A phenylalanine side chain projects from a strand of the target, a thioesterase domain-containing protein from Gemmatimonadota, with aliphatic residues, an arginine and an aspartate nearby. A 68-residue helical minibinder is modelled against this site. All structures and binding effects are computed rather than measured.

Target sequence: MSLSDRILPKLSPGELEEFEVEWNAHPGMRHMGAQLDLSSPGVVRTVVDPILPEHRGGLGTDAVNGAVIAGLFDLVIGLSGYLQTAGRRAGVAQLSIQFLRPVLGDRFEVIGRPVRAGKTLVFATAELLDERGIPCARCDGIVAVAGGDVGAGPAF

Starting binder sequence: SLILSPEIFRLNKDEENIREILYAIVSEILKNTGFSKKIIEDLVDEFVEDVKEDPEEAVEFFKKFLSN

Modelled complex:
Amino acid sequence: MSLSDRILPKLSPGELEEFEVEWNAHPGMRHMGAQLDLSSPGVVRTVVDPILPEHRGGLGTDAVNGAVIAGLFDLVIGLSGYLQTAGRRAGVAQLSIQFLRPVLGDRFEVIGRPVRAGKTLVFATAELLDERGIPCARCDGIVAVAGGDVGAGPAF
Amino acid sequence: SLILSPEIFRLNKDEENIREILYAIVSEILKNTGFSKKIIEDLVDEFVEDVKEDPEEAVEFFKKFLSN
């Protein structure tokens, strides 16, 4: 993908750096055992290094459990949308996850990006890569942006 | 249908027909959400420009999100 095809965040480089620092300081990131990396504009990267015992336990194995993977996709898809909002609130409306193979080893990363940023919806995609760079899961998501014409329902 | 090609948009000069096709596509993509008809119609308006500018890219996008 060329740089001309990248959807860039609605924050300056300095604002992105501040956002990254603030986000990584949230207790929720420590609880998840993950670090946000926004150093490549237009890409939302989270890293789990090391994989902790509390991440494991997928169906009778030492594989990373699906709830952890789903939570990280929610984070990465949600942030891929949020960074298109110029500070408006955003919420994940849909995640479609494919679990392709078990995540083993000592680290993994989840990398996502917006695919299309509209007025009220941002469409995003993400992939989980294990320490060998092998895709182990994929997710497509839809992020709803506050300030559009939204209903009272769970999605708006 | 599953036979979605860029030529459907590139060769079609009937904008009303294009909007009907897009409405069907967007409705299917959003079928499991709670979004209103108004939201779907607004998104169709945005996609009209996408399919005029780059029908190949738009069709790839539709195929990706229709497969969810």
């Amino acid at each position: 993908m060329s740089l001309s095809d990248r959807i860039l965040p609605k924050l300056s480089p300095g604002e992105l750096e501040e956002f990254e620092v603030e986000w990584n300081a949230h207790p929720g990131m420590r609880h998840m055992g993950a670090q946000l990396d926004l150093s490549s504009p237009g890409v939302v990267r989270t890293v789990v290094d090391p994989i902790l015992p509390e991440h494991r336990g997928g169906l009778g194995t030492d594989a990373v459990n699906g709830a952890v993977i789903a939570g990280l996709f929610d984070l990465v898809i949600g942030l891929s949308g949020y960074l298109q909002t110029a500070g408006r609130r955003a919420g994940v409306a849909q995640l479609s996850i494919q679990f392709l193979r078990p995540v083993l080893g000592d680290r993994f990363e989840v990398i996502g990006r917006p695919v299309r940023a509209g007025k009220t919806l941002v469409f995003a995609t993400a992939e989980l890569l294990d320490e060998r760079g092998i895709p182990c899961a994929r997710c497509d998501g839809i992020v709803a942006v506050a300030g559009g014409d939204v209903g009272a329902g769970p999605a708006f | 249908s599953l036979i979605l090609s860029p030529e459907i948009f590139r060769l079609n000069k009937d904008e009303e027909n294009i909007r009907e096709i897009l409405y069907a596509i967007v409705s299917e993509i959003l079928k499991n959400t709670g979004f209103s008809k108004k939201i779907i119609e607004d998104l169709v308006d945005e996609f009209v420009e996408d399919v005029k500018e780059d029908p190949e890219e738009a069709v790839e996008f539709f195929k990706k999100f229709l497969s969810n």

Each mutant is built on and compared with the reference, the best design up to that point. Mutated residues always belong to the binder.

## Mutant 1

Methionine goes in place of both Phe35, a loop residue against target Ala93, Leu121 and Ala144, and Phe47, on helix 3 against target Arg116. The change is predicted to enhance affinity, and the mutant becomes the reference. Met35 keeps target Leu121 and Met47 keeps Arg116, while binder Leu30 gains target Phe123. Flexible side chains may let neighbours settle closer.

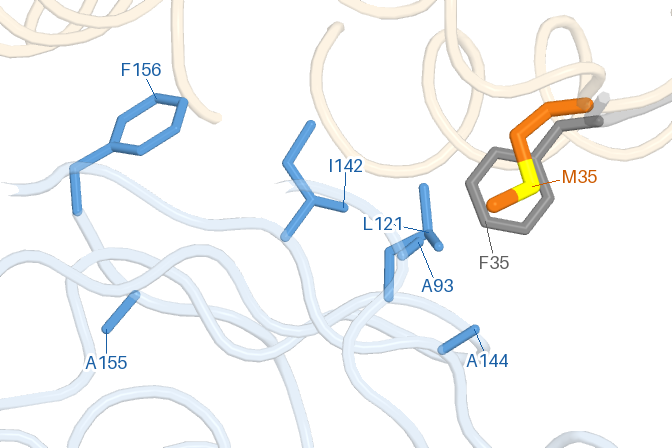
Methionine (orange) in place of Phe35 (gray), with target residues including Ala93, Leu121 and Ala144 (blue). These views use one predicted model apiece and draw its polar contacts as dashes; the description keeps to bonds found in a majority of the models.

## Mutant 2

Valine goes in place of Leu30, on helix 2 against target Leu121 and Phe123, and isoleucine in place of Phe61, on helix 4 against target Val115, Arg116 and Phe123. Predicted affinity drops sharply. No reliable binding mode emerges, perhaps because two contacts with Phe123 shrink together.

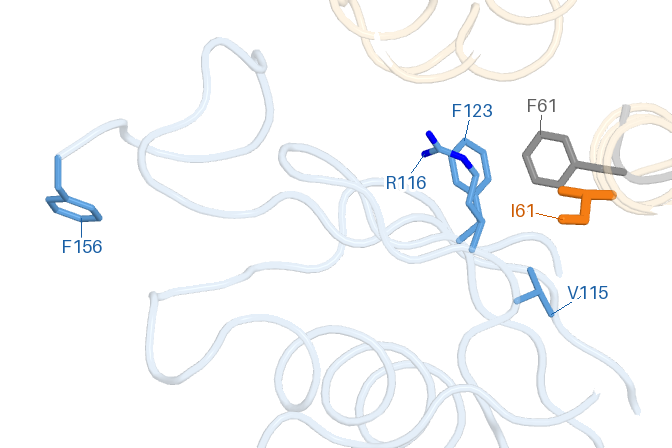
Isoleucine in place of Phe61, with target Val115, Arg116 and Phe123.

## Mutant 3

Valine in place of Leu30 now accompanies serine in place of Thr33, a loop residue touching target Gln94. The modelled complex binds far less tightly than the reference. Ser33 hydrogen-bonds to Gln94, but binder residues 30 and 43 both lose target Phe123, a plausible cost.

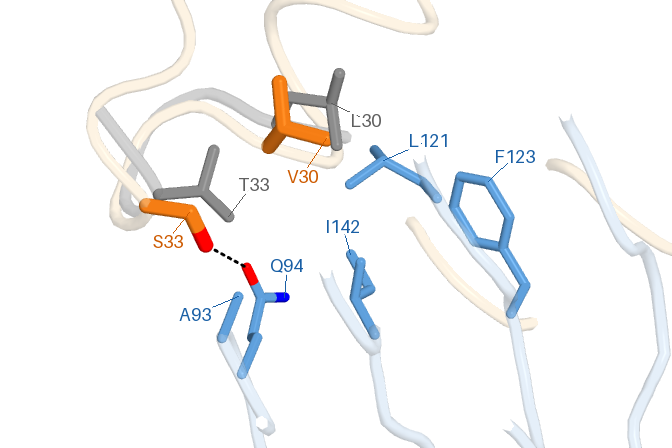
Valine and serine in place of Leu30 and Thr33, with target Gln94, Leu121 and Phe123.

## Mutant 4

Valine goes in place of both Leu30 and Leu43, the latter on helix 3 against target Phe123. This is a predicted affinity-enhancing change, and both mutations are carried forward. Val43 rests on target Leu121, which Val30 only grazes. Shortening both leucines may allow a fit that the earlier pairings do not.

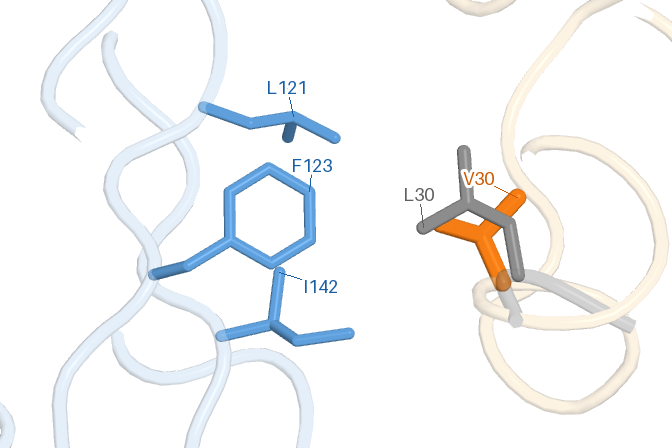
Valine in place of Leu30, with target Leu121, Phe123 and Ile142.

## Mutant 5

Phenylalanine goes in place of Lys64, whose helix 4 side chain hydrogen-bonds to target Thr125 and salt-bridges Asp140, and serine in place of terminal Asn68, which touches target Ser96 and Asp140. Computed affinity holds roughly steady, and the reference stays. Phe64 lies against Thr125, and Ser68 skims Asp140. New packing elsewhere, including binder Ile29 on target Phe123, may offset the lost polar bonds.

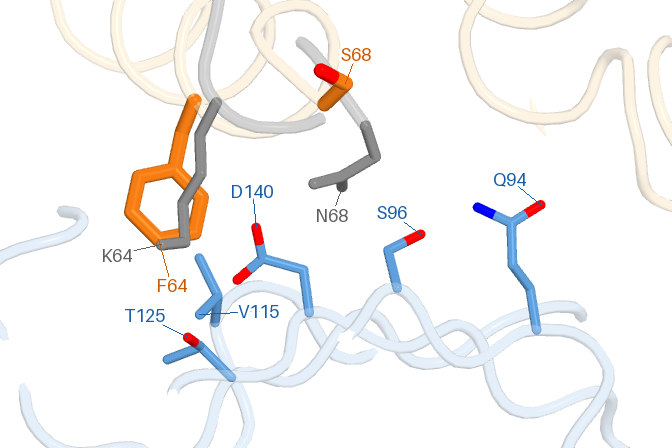
Phenylalanine and serine in place of Lys64 and Asn68, with target Ser96, Thr125 and Asp140.

## Mutant 6

Serine goes in place of Met47 and tyrosine in place of Phe61, both of which touch target Arg116. The complex is predicted to bind much less tightly than the reference. Tyr61 hydrogen-bonds to Arg116 but loses target Phe123, and Ser47 scarcely reaches the arginine. The added bond apparently cannot repay the lost nonpolar packing.

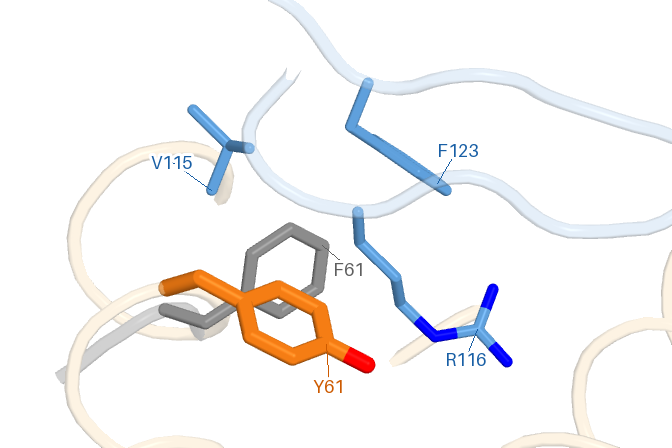
Tyrosine in place of Phe61, with target Val115, Arg116 and Phe123.

## Mutant 7

Tyrosine goes in place of Met47, beside target Arg116, and methionine in place of Phe65, on helix 4 against target Val115, Phe123 and Asp140. The change reduces modelled affinity. Tyr47 keeps the arginine contact, whereas Met65 retains only Phe123, suggesting that a ring covers these strands better.

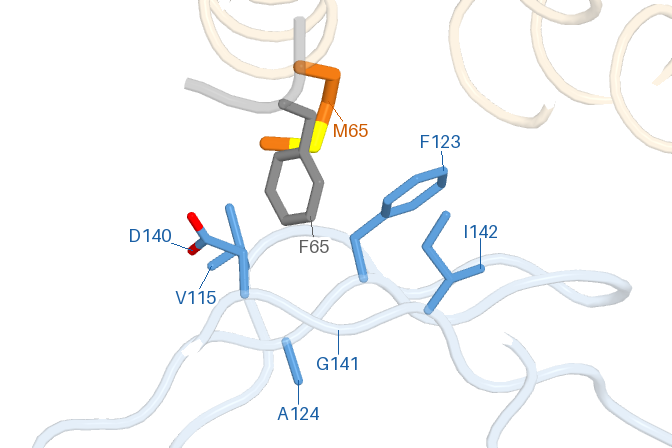
Methionine in place of Phe65, with target Val115, Phe123 and Asp140.

## Mutant 8

Glutamine goes in place of Ile29, which brushes target Gln94, Phe123 and Ile142 from helix 2, and arginine in place of Lys64, the partner of target Thr125 and Asp140. Expected affinity falls steeply, and the binder cannot be placed with confidence. Arginine preserves the charge, so a polar group near the hydrophobic patch is a reasonable suspect, although neither mutation is isolated.

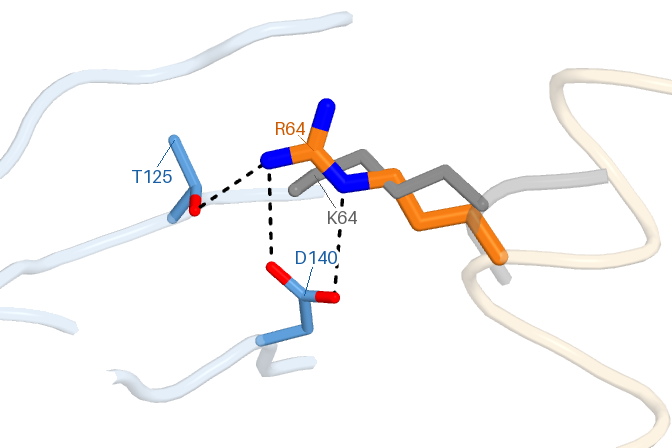
Arginine in place of Lys64, with target Thr125 and Asp140.

## Mutant 9

Glutamine goes in place of Asn32, a loop residue grazing target Gln94, and asparagine in place of Asp50, which salt-bridges target Arg116 from helix 3. The computed complex binds far less tightly than the reference. Gln32 stays peripheral, while Asn50 offers the arginine only a neutral hydrogen bond. The missing charge probably matters.

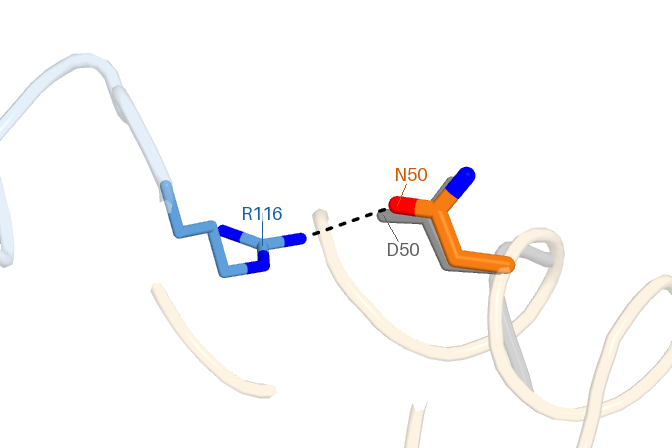
Asparagine in place of Asp50, with target Arg116.

## Mutant 10

Aspartate goes in place of Phe61 and tyrosine in place of Phe65, both of which cover target Val115 and Phe123. The change is predicted to be strongly affinity-reducing. No dependable arrangement is found, plausibly because burying a carboxylate and a hydroxyl on nonpolar surface is costly.

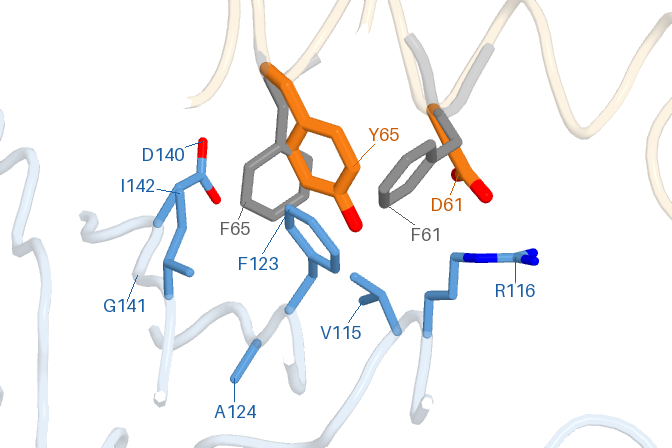
Aspartate and tyrosine in place of Phe61 and Phe65, laid onto the reference pose, with target Val115, Arg116 and Phe123.

## Mutant 11

Tryptophan goes in place of Val43, against target Leu121, and aspartate in place of Glu46, which hydrogen-bonds to target Arg116 and the Lys119 backbone from helix 3. Modelled affinity goes down sharply. Trp43 spreads across target Arg116, Gly118, Leu121 and Phe123, and Asp46 salt-bridges Lys119. However, binder Lys64 loses target Thr125 and binder Phe65 loses target Val115, so the bulky indole may lever helix 4 away.

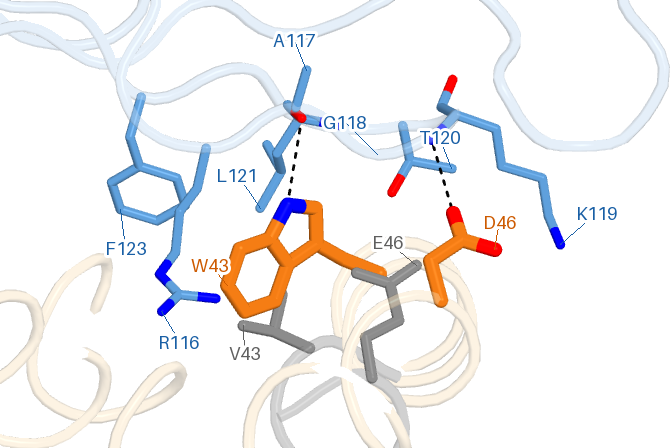
Tryptophan and aspartate in place of Val43 and Glu46, with target Arg116, Lys119, Leu121 and Phe123.

## Mutant 12

Phenylalanine goes in place of Val30, lightly touching target Leu121 and Ile142, and glutamine in place of Met47, against target Arg116. The complex is expected to bind far less tightly than the reference. Its geometry is uncertain; crowding at position 30 and polarity at 47 are both possible causes.

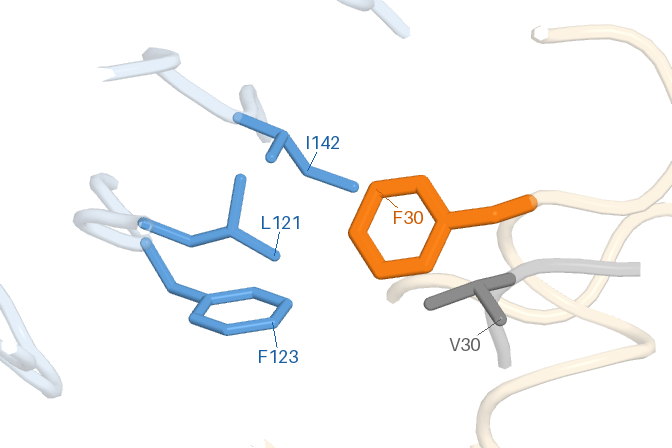
Phenylalanine in place of Val30, with target Leu121, Phe123 and Ile142.

## Mutant 13

Valine goes in place of Pro6, on helix 1 without persistent target contact, and aspartate in place of Ile39, on helix 3 against target Thr120 and Leu121. The change reduces predicted affinity. Val6 remains unengaged, Asp39 keeps only Thr120, and the binder shifts. A charge probably suits the leucine surface poorly.

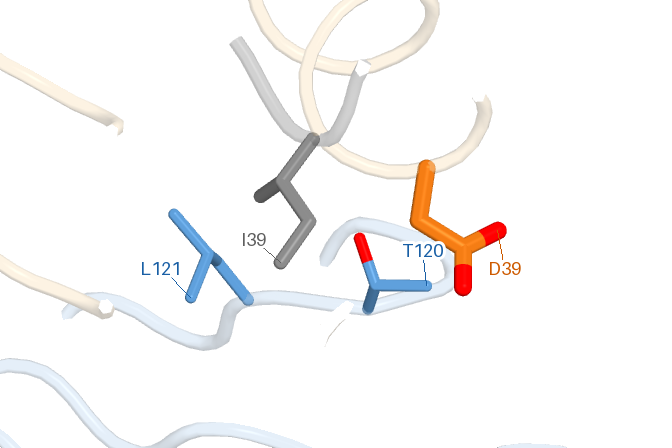
Aspartate in place of Ile39, with target Thr120 and Leu121.

## Mutant 14

Tryptophan goes in place of both Phe61 and Phe65, the rings over target Val115 and Phe123. Computed affinity goes down. Trp65 extends to target Ala124, Gly141 and Ile142, but Trp61 loses Val115 and binder Lys64 loses target Thr125. Two indoles may be too bulky for helix 4 to sit well.

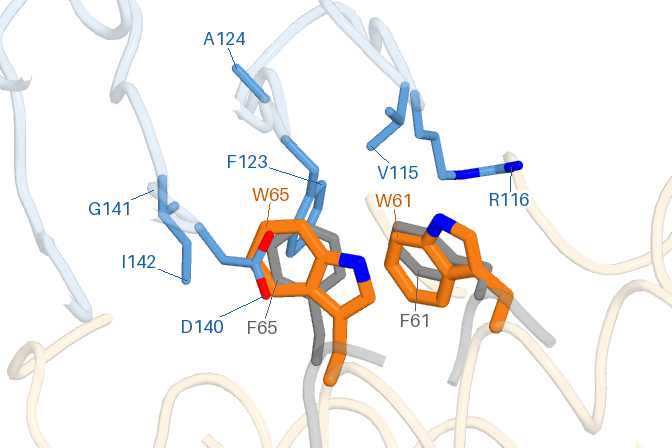
Tryptophans in place of Phe61 and Phe65, with target Val115, Phe123 and Ile142.

## Mutant 15

Glutamine goes in place of Asn32, near target Gln94, and leucine in place of Met47, against target Arg116. The modelled complex binds less tightly than the reference. Both contacts persist and binder Glu46 gains a salt bridge to Arg116, so the contacts do not explain the decline.

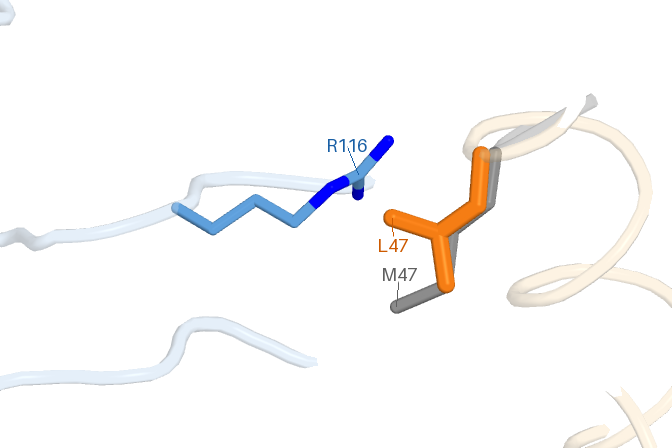
Leucine in place of Met47, with target Arg116.

## Mutant 16

Threonine goes in place of Asp42, which grazes target Thr120 from helix 3, and isoleucine in place of Phe61, against target Val115, Arg116 and Phe123. The change enhances predicted affinity, and the mutant becomes the reference. Both new residues touch the target only lightly, but binder Ile29 gains target Phe123 and a backbone hydrogen bond to Gln94, and binder Val43 gains target Thr120. The benefit may come from this repacking.

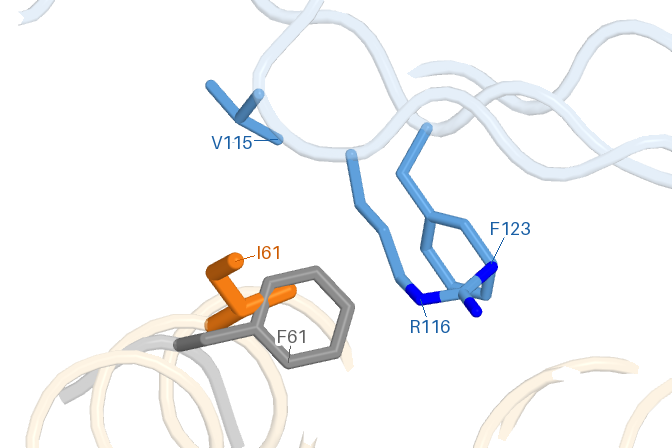
Isoleucine in place of Phe61, with target Val115, Arg116 and Phe123.

## What the predictions favor

Mutant 16 is the best design overall, with predicted binding far better than at the start. It carries the new residues Val30, Met35, Thr42, Val43, Met47 and Ile61.

Final binder sequence: SLILSPEIFRLNKDEENIREILYAIVSEIVKNTGMSKKIIETVVDEMVEDVKEDPEEAVEIFKKFLSN

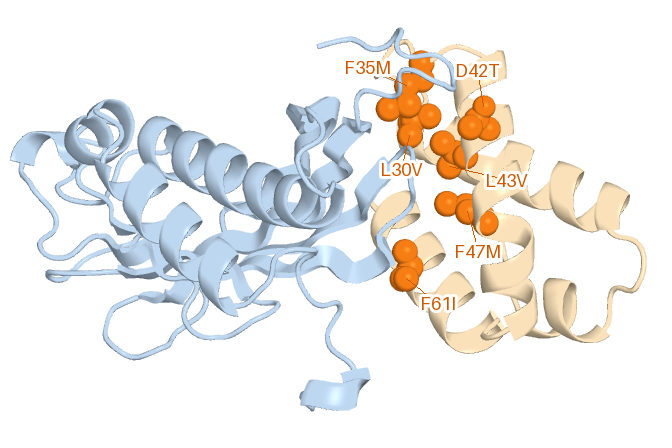
The final complex, with the target pale blue, the binder pale orange and side chains that differ from the start as orange spheres.

The predictions favor hydrophobic cover of target Phe123, by binder Ile29, Met47 and Phe65, and of target Leu121, by binder Met35 and Val43. Around this patch, they favor an acid at binder position 50 facing target Arg116, while binder Glu46 hydrogen-bonds to the target loop at Thr120. Binder Lys64 and Asn68 engage target Asp140 but appear replaceable as a pair.

Smaller aliphatic residues at binder positions 30 and 61 depend on context: Val30 with Ile61 fares poorly alongside Asp42 and Leu43, yet well alongside Thr42 and Val43. Because mutations come in pairs, individual preferences remain inferences. The patterns to avoid are polar side chains at binder positions 29, 39, 47 and 61, loss of the charge at 50, and oversized rings at 30, 43, 61 and 65, even where they add contacts.